Q: What is the target, and where is the site?

A: It is a tRNA-modifying enzyme from Gammaproteobacteria, tRNA-(Ms[2]io[6]A)-hydroxylase, or possibly one domain of it. The site spans several helices and nearby loops.

Q: The starting binder has 75 residues, and these are the sequences.

Target: MSLLYRYVDQPFLLSKMSQLAREELLHFEQVVALMESRGVAYQHLTASRYAEGLRRHLRSNDPERLIDVLIIGALIEARSCERFACLIPYLDEELAKFYRTLVKSEGRHFEDYLLLARQQTQNSIDERIAFCSA

Binder: MSEFSPFSLPEFPNEIAGEIGDLEFRIIAEIVIKKIKTLEELDKFLKVVKKFGDDDSENSKNILKKLEKLKKKLQ

Predicted structure:
Amino acid sequence: MSLLYRYVDQPFLLSKMSQLAREELLHFEQVVALMESRGVAYQHLTASRYAEGLRRHLRSNDPERLIDVLIIGALIEARSCERFACLIPYLDEELAKFYRTLVKSEGRHFEDYLLLARQQTQNSIDERIAFCSA
Amino acid sequence: MSEFSPFSLPEFPNEIAGEIGDLEFRIIAEIVIKKIKTLEELDKFLKVVKKFGDDDSENSKNILKKLEKLKKKLQ
Repeated sequence: MSLLYRYVDQPFLLSKMSQLAREELLHFEQVVALMESRGVAYQHLTASRYAEGLRRHLRSNDPERLIDVLIIGALIEARSCERFACLIPYLDEELAKFYRTLVKSEGRHFEDYLLLARQQTQNSIDERIAFCSA
Repeated sequence: MSEFSPFSLPEFPNEIAGEIGDLEFRIIAEIVIKKIKTLEELDKFLKVVKKFGDDDSENSKNILKKLEKLKKKLQ
């Protein structure tokens, strides 16, 4: 994991980010299983233009860079919540139930990313969140 | 300063969450398209795809093309 090379002196950050990564991979595995059961073709990952746009805000040096990475993570989770909530009315009951659960966990991930970002500074990050969201 | 190593890969697993989310969205959109039966449903779903799709990506263009085909069929 790239974070293991960069933030080795923050075991709480590393532990929490590892937990978040594991949960994302588990969710993806569950989605793949559901799609296989429905005969939907698996597709290759492609670059996310939303995430690419957010990454343009990354500052170059720590601790500012780490704060930006964590804010961007929170914004990606928030967009995921909004997207899947909008899809739920169109889904059959099995998928709707799965995505309602996923939306709840994405909301917790959003909060976790913001908590981690706030822990990196004594200053408010609210203006930075607004800047990255614009 | 040299940032090629941290910058050339996802810095955190969550950075690929955007890419995973886009893939999930595209796959689920394919499932939804198969279930659309009316122009009203199509128009509502088209707004969702335009809001959250990557408009310039090959995948977004493919989804929009399928919706345009379906729109002609339902008219």

How should I read your answers?

A: Every structure and binding effect here is computed, and none is measured. Each round mutates the working design, the best so far, and is compared with it.

Q: Is G18A predicted to bind less well than the starting design?

A: No, better, so it becomes the working design. Gly18, in the binder's first helix, only grazes the target, whereas alanine rests against target Ile76. The added methyl probably fills a small gap and may steady the helix.

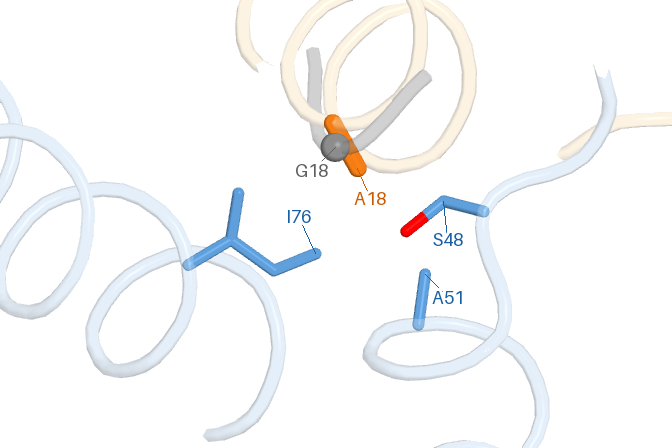
G18A near target Ser48, Ala51 and Ile76, with the old side chain gray, the new orange and target residues blue. Here and below, any dashes link polar atoms that lie close in one sampled model; the discussion ignores those that don't recur across predictions.

Q: Does F7M+N14S+I27F gain or lose predicted affinity?

A: It gains, and all three carry forward. Binder Phe27 keeps isoleucine's contacts with target Leu34, Met35 and Val40 and adds Arg38 and Leu95, plausibly because a broad ring suits this largely nonpolar patch. Binder Ser14 trades a hydrogen bond to target Val69 for one to Tyr113, while loop position 7 leaves target Arg65. No single mutation can take the credit.

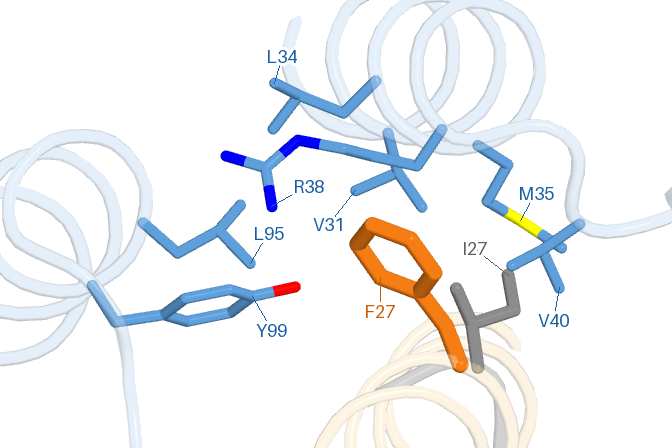
I27F among target Leu34, Met35, Arg38, Val40 and Leu95.

Q: Is P13V worth pursuing?

A: Not for binding, which is predicted to be about unchanged, so binder Pro13 stays. Valine covers target Met17, Leu20 and Ala21 as proline does, though it misses Met1. Either compact nonpolar residue seems to fit.

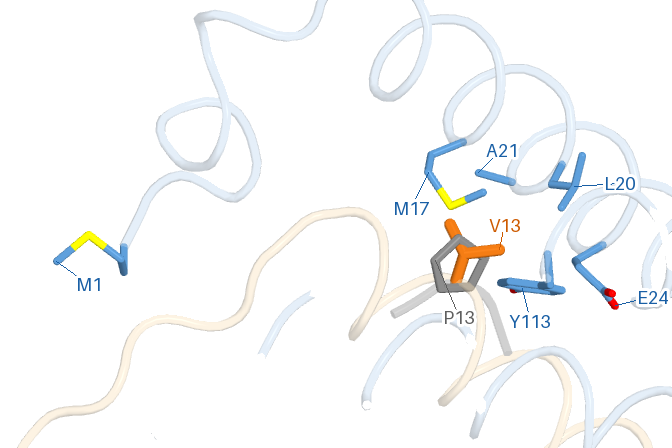
P13V beside target Met17, Leu20 and Ala21.

Q: Might F12L+E24P+R26Y be expected to bind more poorly?

A: Yes, far more poorly. Binder Glu24 hydrogen-bonds to target His27 and Tyr99; proline loses His27 and probably strains the helix. Binder Tyr26 meets target Leu45 but lacks arginine's hydrogen bond to the Ala41 backbone. Binder position 12 still touches target Val69. I suspect the proline, though it is not isolated.

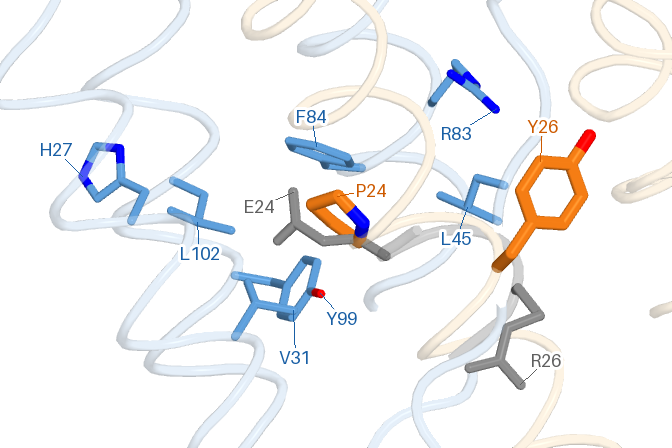
E24P+R26Y with target His27, Leu45, Phe84 and Tyr99.

Q: Give me a call on L23Q+D56Q: keep, cut or indifferent?

A: Indifferent; predicted binding is flat, and neither is adopted. Binder Gln23 retains leucine's contacts with target Met35 and Tyr42, exchanging Leu45 for a hydrogen bond to the Gln43 backbone, perhaps an even trade. In a binder loop, Gln56 lies against target Arg49, which aspartate only brushes.

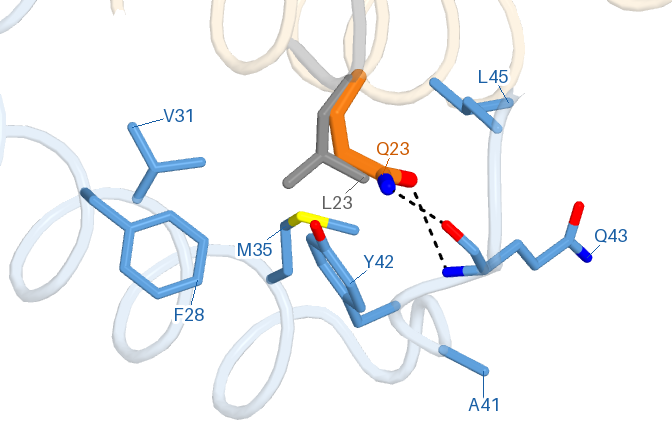
L23Q near target Met35, Tyr42, Gln43 and Leu45.

Q: Does L23K bind less well in the model?

A: Yes, so binder Leu23 stays. Lysine keeps target Leu45, touches Gln43 and hydrogen-bonds to the His44 backbone, but abandons Met35 and Tyr42. Binder Arg26 also loses its contacts. Since glutamine keeps Met35 and Tyr42, the likely problem is a charged tip turning away from that pair.

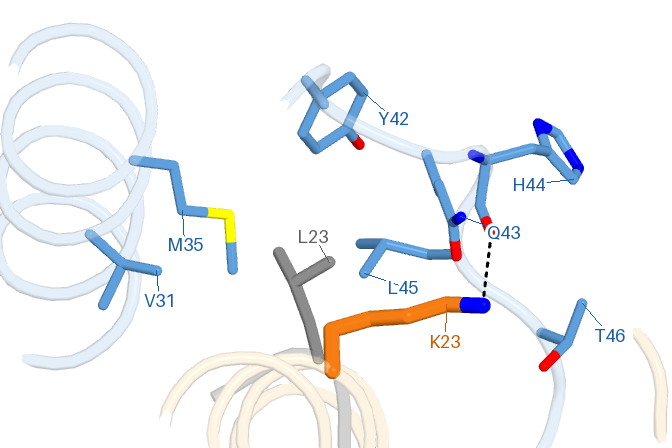
L23K with target Met35, Tyr42, His44 and Leu45.

Q: Explain whether I28L+I31Q+L64Y gains or loses affinity.

A: It gains predicted affinity and becomes the working design. Binder Leu28 keeps isoleucine's hydrophobic neighbors, target Phe84, Leu87, Leu91 and Tyr99, and also reaches Leu95. Binder Gln31 turns a simple contact with target Arg38 into a hydrogen bond and touches Leu95 too. Position 64, in the binder's third helix, has no lasting contact either way. Better shape and polar pairing may both contribute.

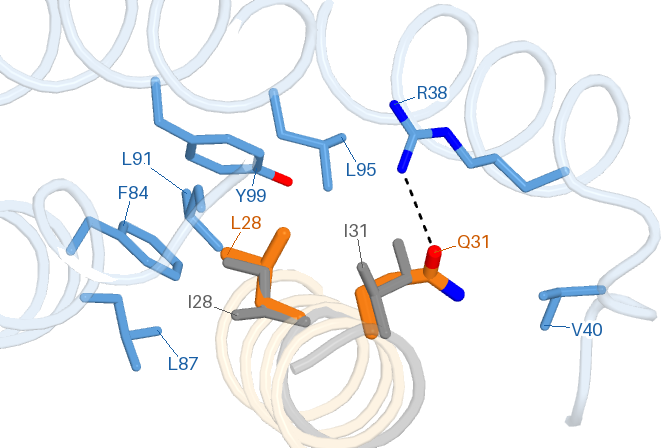
I28L+I31Q near target Arg38, Phe84, Leu87, Leu95 and Tyr99.

Q: Is I20L+E24L+L28P worth pursuing?

A: No, predicted binding is worse. Binder Leu20 adds target Glu24 and His27. Binder Leu24 gains target Phe98 and Leu102 but sacrifices glutamate's side-chain hydrogen bonds. Binder Pro28 loses target Phe84, Leu87 and Leu95 and may distort the helix. The new contacts apparently cannot offset those losses.

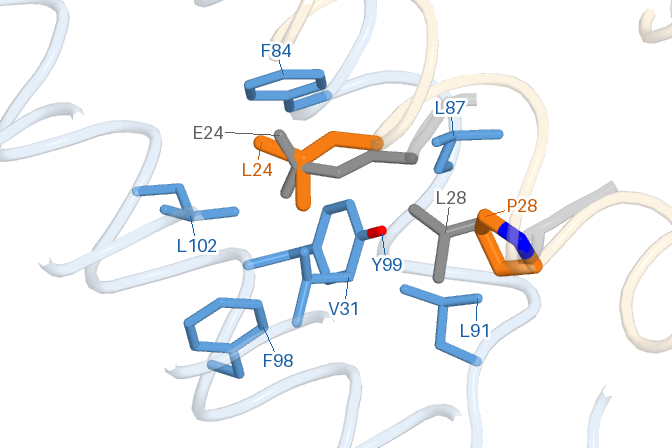
E24L+L28P among target Phe84, Leu87, Phe98, Tyr99 and Leu102.

Q: Might S14P+I20F be expected to bind more poorly?

A: No, binding should be similar, and the working design stands. Binder Pro14 stays against target Gly73 and Tyr113 but gives up Ile76 and serine's hydrogen bond. Binder Phe20 adds target His27 and Val31 to isoleucine's Phe28 and Leu45. There seems to be room for a ring, without net benefit in this pairing.

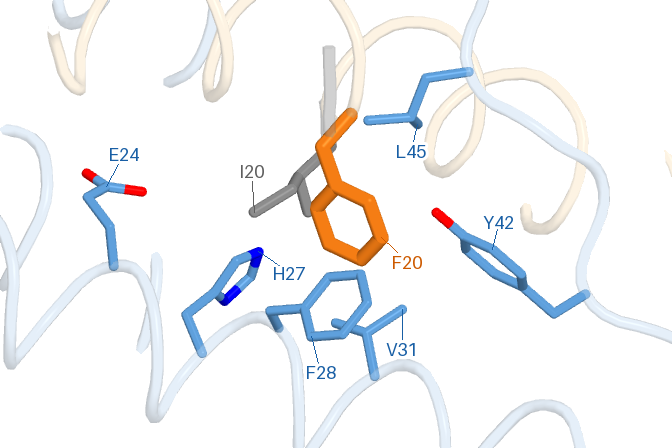
I20F beside target His27, Phe28, Val31 and Leu45.

Q: Keep, cut or indifferent on A18Q+E19K+D54M?

A: Cut; predicted binding worsens. Binder Glu19 lies along target Leu45, Thr46 and Ala47, whereas lysine only skims Leu45. Binder Met54 loses aspartate's contact with target Arg49. Binder Gln18 adds target Ser48 and Ala51, so the losses at 19 and 54 are likelier causes. Removing two acids near an arginine-rich surface may also hurt.

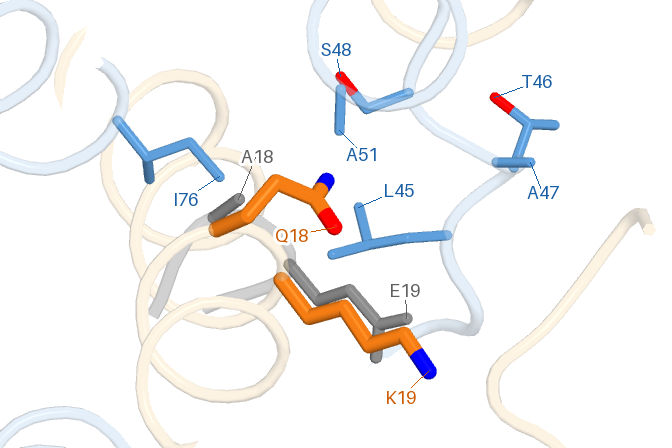
A18Q+E19K near target Leu45, Thr46, Ala47, Ser48 and Ile76.

Q: Is E15Q+L23F+D56N predicted to bind less well?

A: No, about as well, and it is set aside. Binder Phe23 keeps leucine's partners and adds target Phe28 and Gln43, while binder Gln15 forfeits the salt bridge to target Arg55. These effects might cancel. Binder position 56 remains at the fringe of target Arg49.

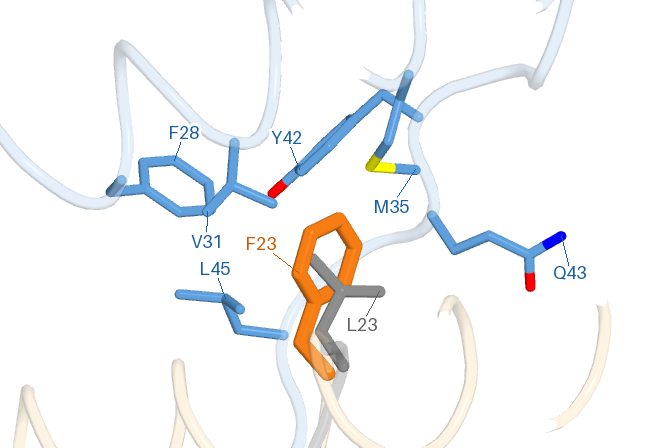
L23F among target Phe28, Met35, Tyr42, Gln43 and Leu45.

Q: Does P13V+S14P gain or lose affinity in the model?

A: It gains, and both are kept. Binder Val13 exchanges target Met1 for Leu20, retaining Met17 and Ala21. Binder Pro14 holds target Gly73 and Tyr113 without serine's hydrogen bond. Further back, binder Met7 forms backbone hydrogen bonds with target Ser2 and Leu4. Both mutations appear in earlier flat rounds, in other contexts, so shifting the proline by one position may be what aligns the preceding loop.

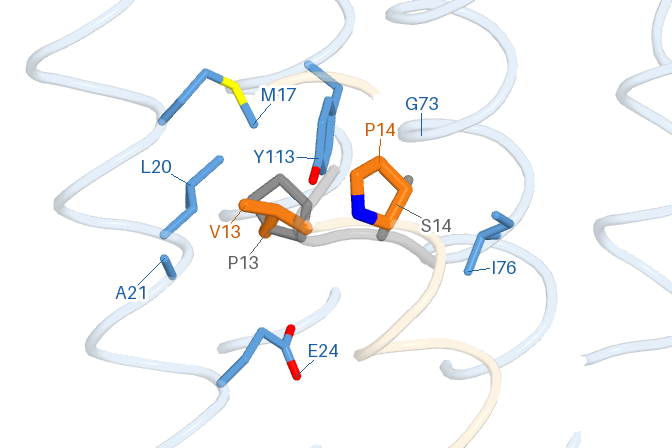
P13V+S14P with target Met17, Leu20, Ala21, Gly73 and Tyr113.

Q: Is F12L+E19D+F45T worth pursuing?

A: No, it is predicted to bind worse. All three side chains shrink and lose their hold. Binder position 12 leaves target Met1 and Leu3, Asp19 scarcely reaches the target loop around Leu45, and position 45, in the binder's second helix, leaves target Leu87 and Tyr90. Binder Met7's backbone pairing also disappears.

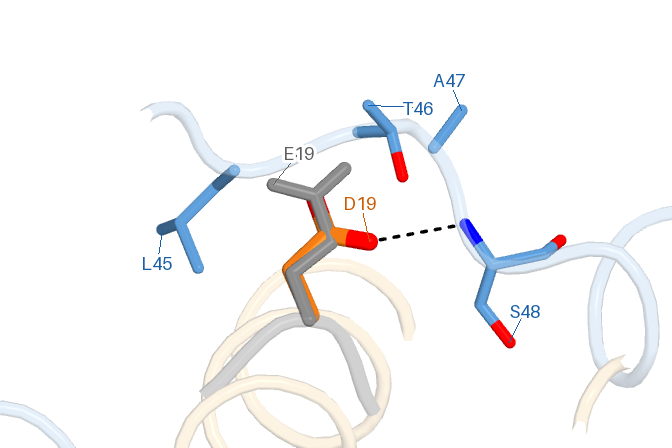
E19D beside target Leu45, Thr46, Ala47 and Ser48.

Q: Might P10M+F27R be expected to bind more poorly?

A: Yes, by a large margin. Binder Arg27 hydrogen-bonds to the target Ala41 backbone but loses Leu34, Arg38 and Leu95; a positive charge probably suits this greasy, arginine-edged patch badly. Binder Met10 swaps target Leu66 for Leu13 and Leu70, and Met7's pairing is lost, perhaps for want of proline's rigidity. Either mutation could dominate.

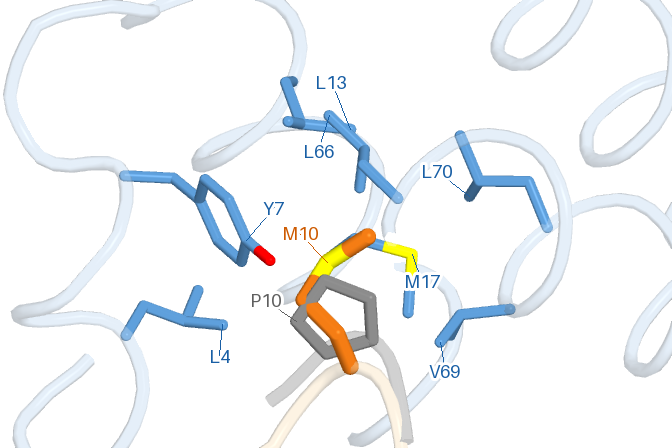
P10M near target Tyr7, Leu13, Met17, Leu66 and Leu70.

Q: What is your call on P6I+P14F+K44L?

A: Cut; modelled binding worsens. Binder Phe14 leaves target Gly73 and Tyr113 for Arg55, Val69, Ile72 and Ile76, suggesting it is too bulky for proline's spot. Binder position 6 shifts from target Leu4 to Ser2, and Met7's pairing breaks. Binder Leu44 largely loses lysine's contact with target Tyr90.

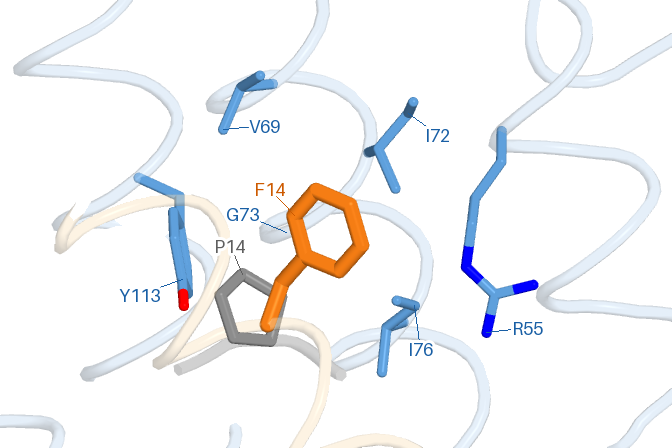
P14F among target Arg55, Val69, Ile72, Gly73, Ile76 and Tyr113.

Q: Is P14L+V32A+K44L predicted to bind less well?

A: Yes, less well. Binder Leu14 likewise moves to target Val69, Ile72 and Ile76, and Met7's pairing again goes. Binder Ala32 still touches target Tyr90, while Leu44 hardly does. Bulk at 14 looks unfavorable, but both rounds include K44L, which may share the blame.

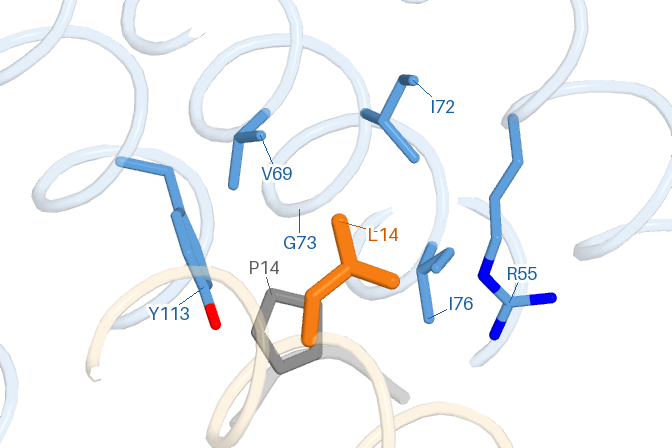
P14L with target Val69, Ile72, Gly73, Ile76 and Tyr113.

Q: Does M1Q+E58I gain or lose affinity?

A: Neither; predicted affinity is about conserved, and the working design stays. Binder position 1 has no lasting contact before or after, and binder position 58 goes from none to grazing target Thr46. Both seem peripheral.

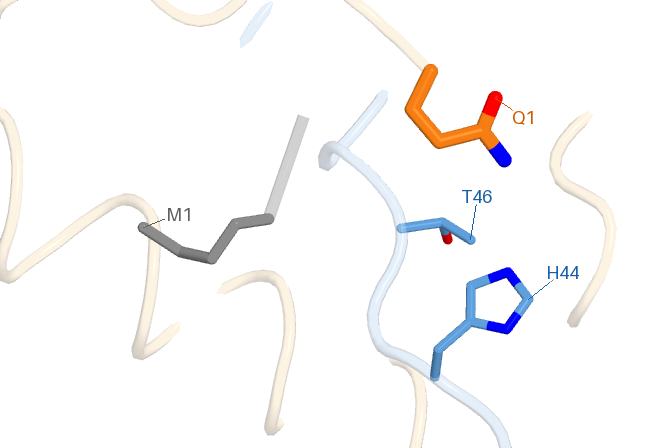
M1Q with target His44 and Thr46, the old binder overlaid on the new pose.

Q: Which design is best overall?

A: The one formed by adding P13V+S14P. It carries F7M+P13V+N14P+G18A+I27F+I28L+I31Q+L64Y relative to the start and is predicted to bind far better, with a confidently modelled interface.

Its sequence: MSEFSPMSLPEFVPEIAAEIGDLEFRFLAEQVIKKIKTLEELDKFLKVVKKFGDDDSENSKNIYKKLEKLKKKLQ

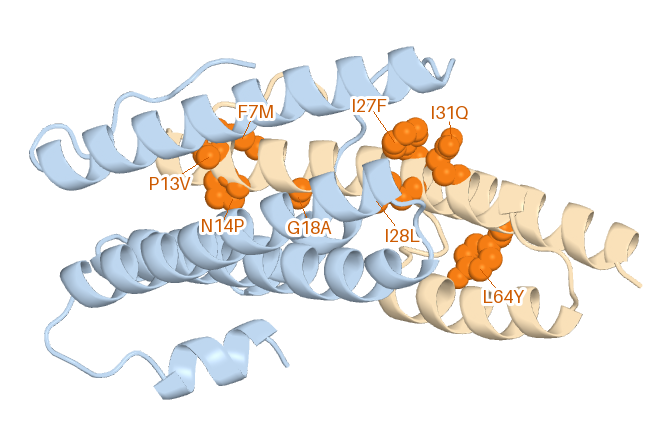
The final complex, with the target pale blue, the binder pale orange and side chains that differ from the start as orange spheres.

Q: What does this target want from a binder?

A: The predictions favor a long helix with well-fitted nonpolar side chains: alanine at 18 against target Ile76, phenylalanine at 27 over target Leu34 and Met35, and leucine at 28 beside target Phe84 and Leu87. Binder position 23 tolerates uncharged residues that reach target Met35 and Tyr42. Binder Val13 and Pro14 are favored together, apparently letting the preceding loop pair with the target's N-terminus.

The favored design also has polar anchors: binder Glu24 to target His27 and Tyr99, binder Gln31 to target Arg38, and binder Asp22, never varied, to target Arg79 and Arg83. Binder Glu19 lines a target loop, while binder Phe45 and Phe52 add aromatic contacts from the second helix.

The predictions disfavor lysine at binder position 23. Less certainly, since these mutations come in groups, they argue against proline at 24 or 28, arginine at 27, bulk at 14, and replacing binder Pro10, Phe12, Glu19, Lys44 or Phe45.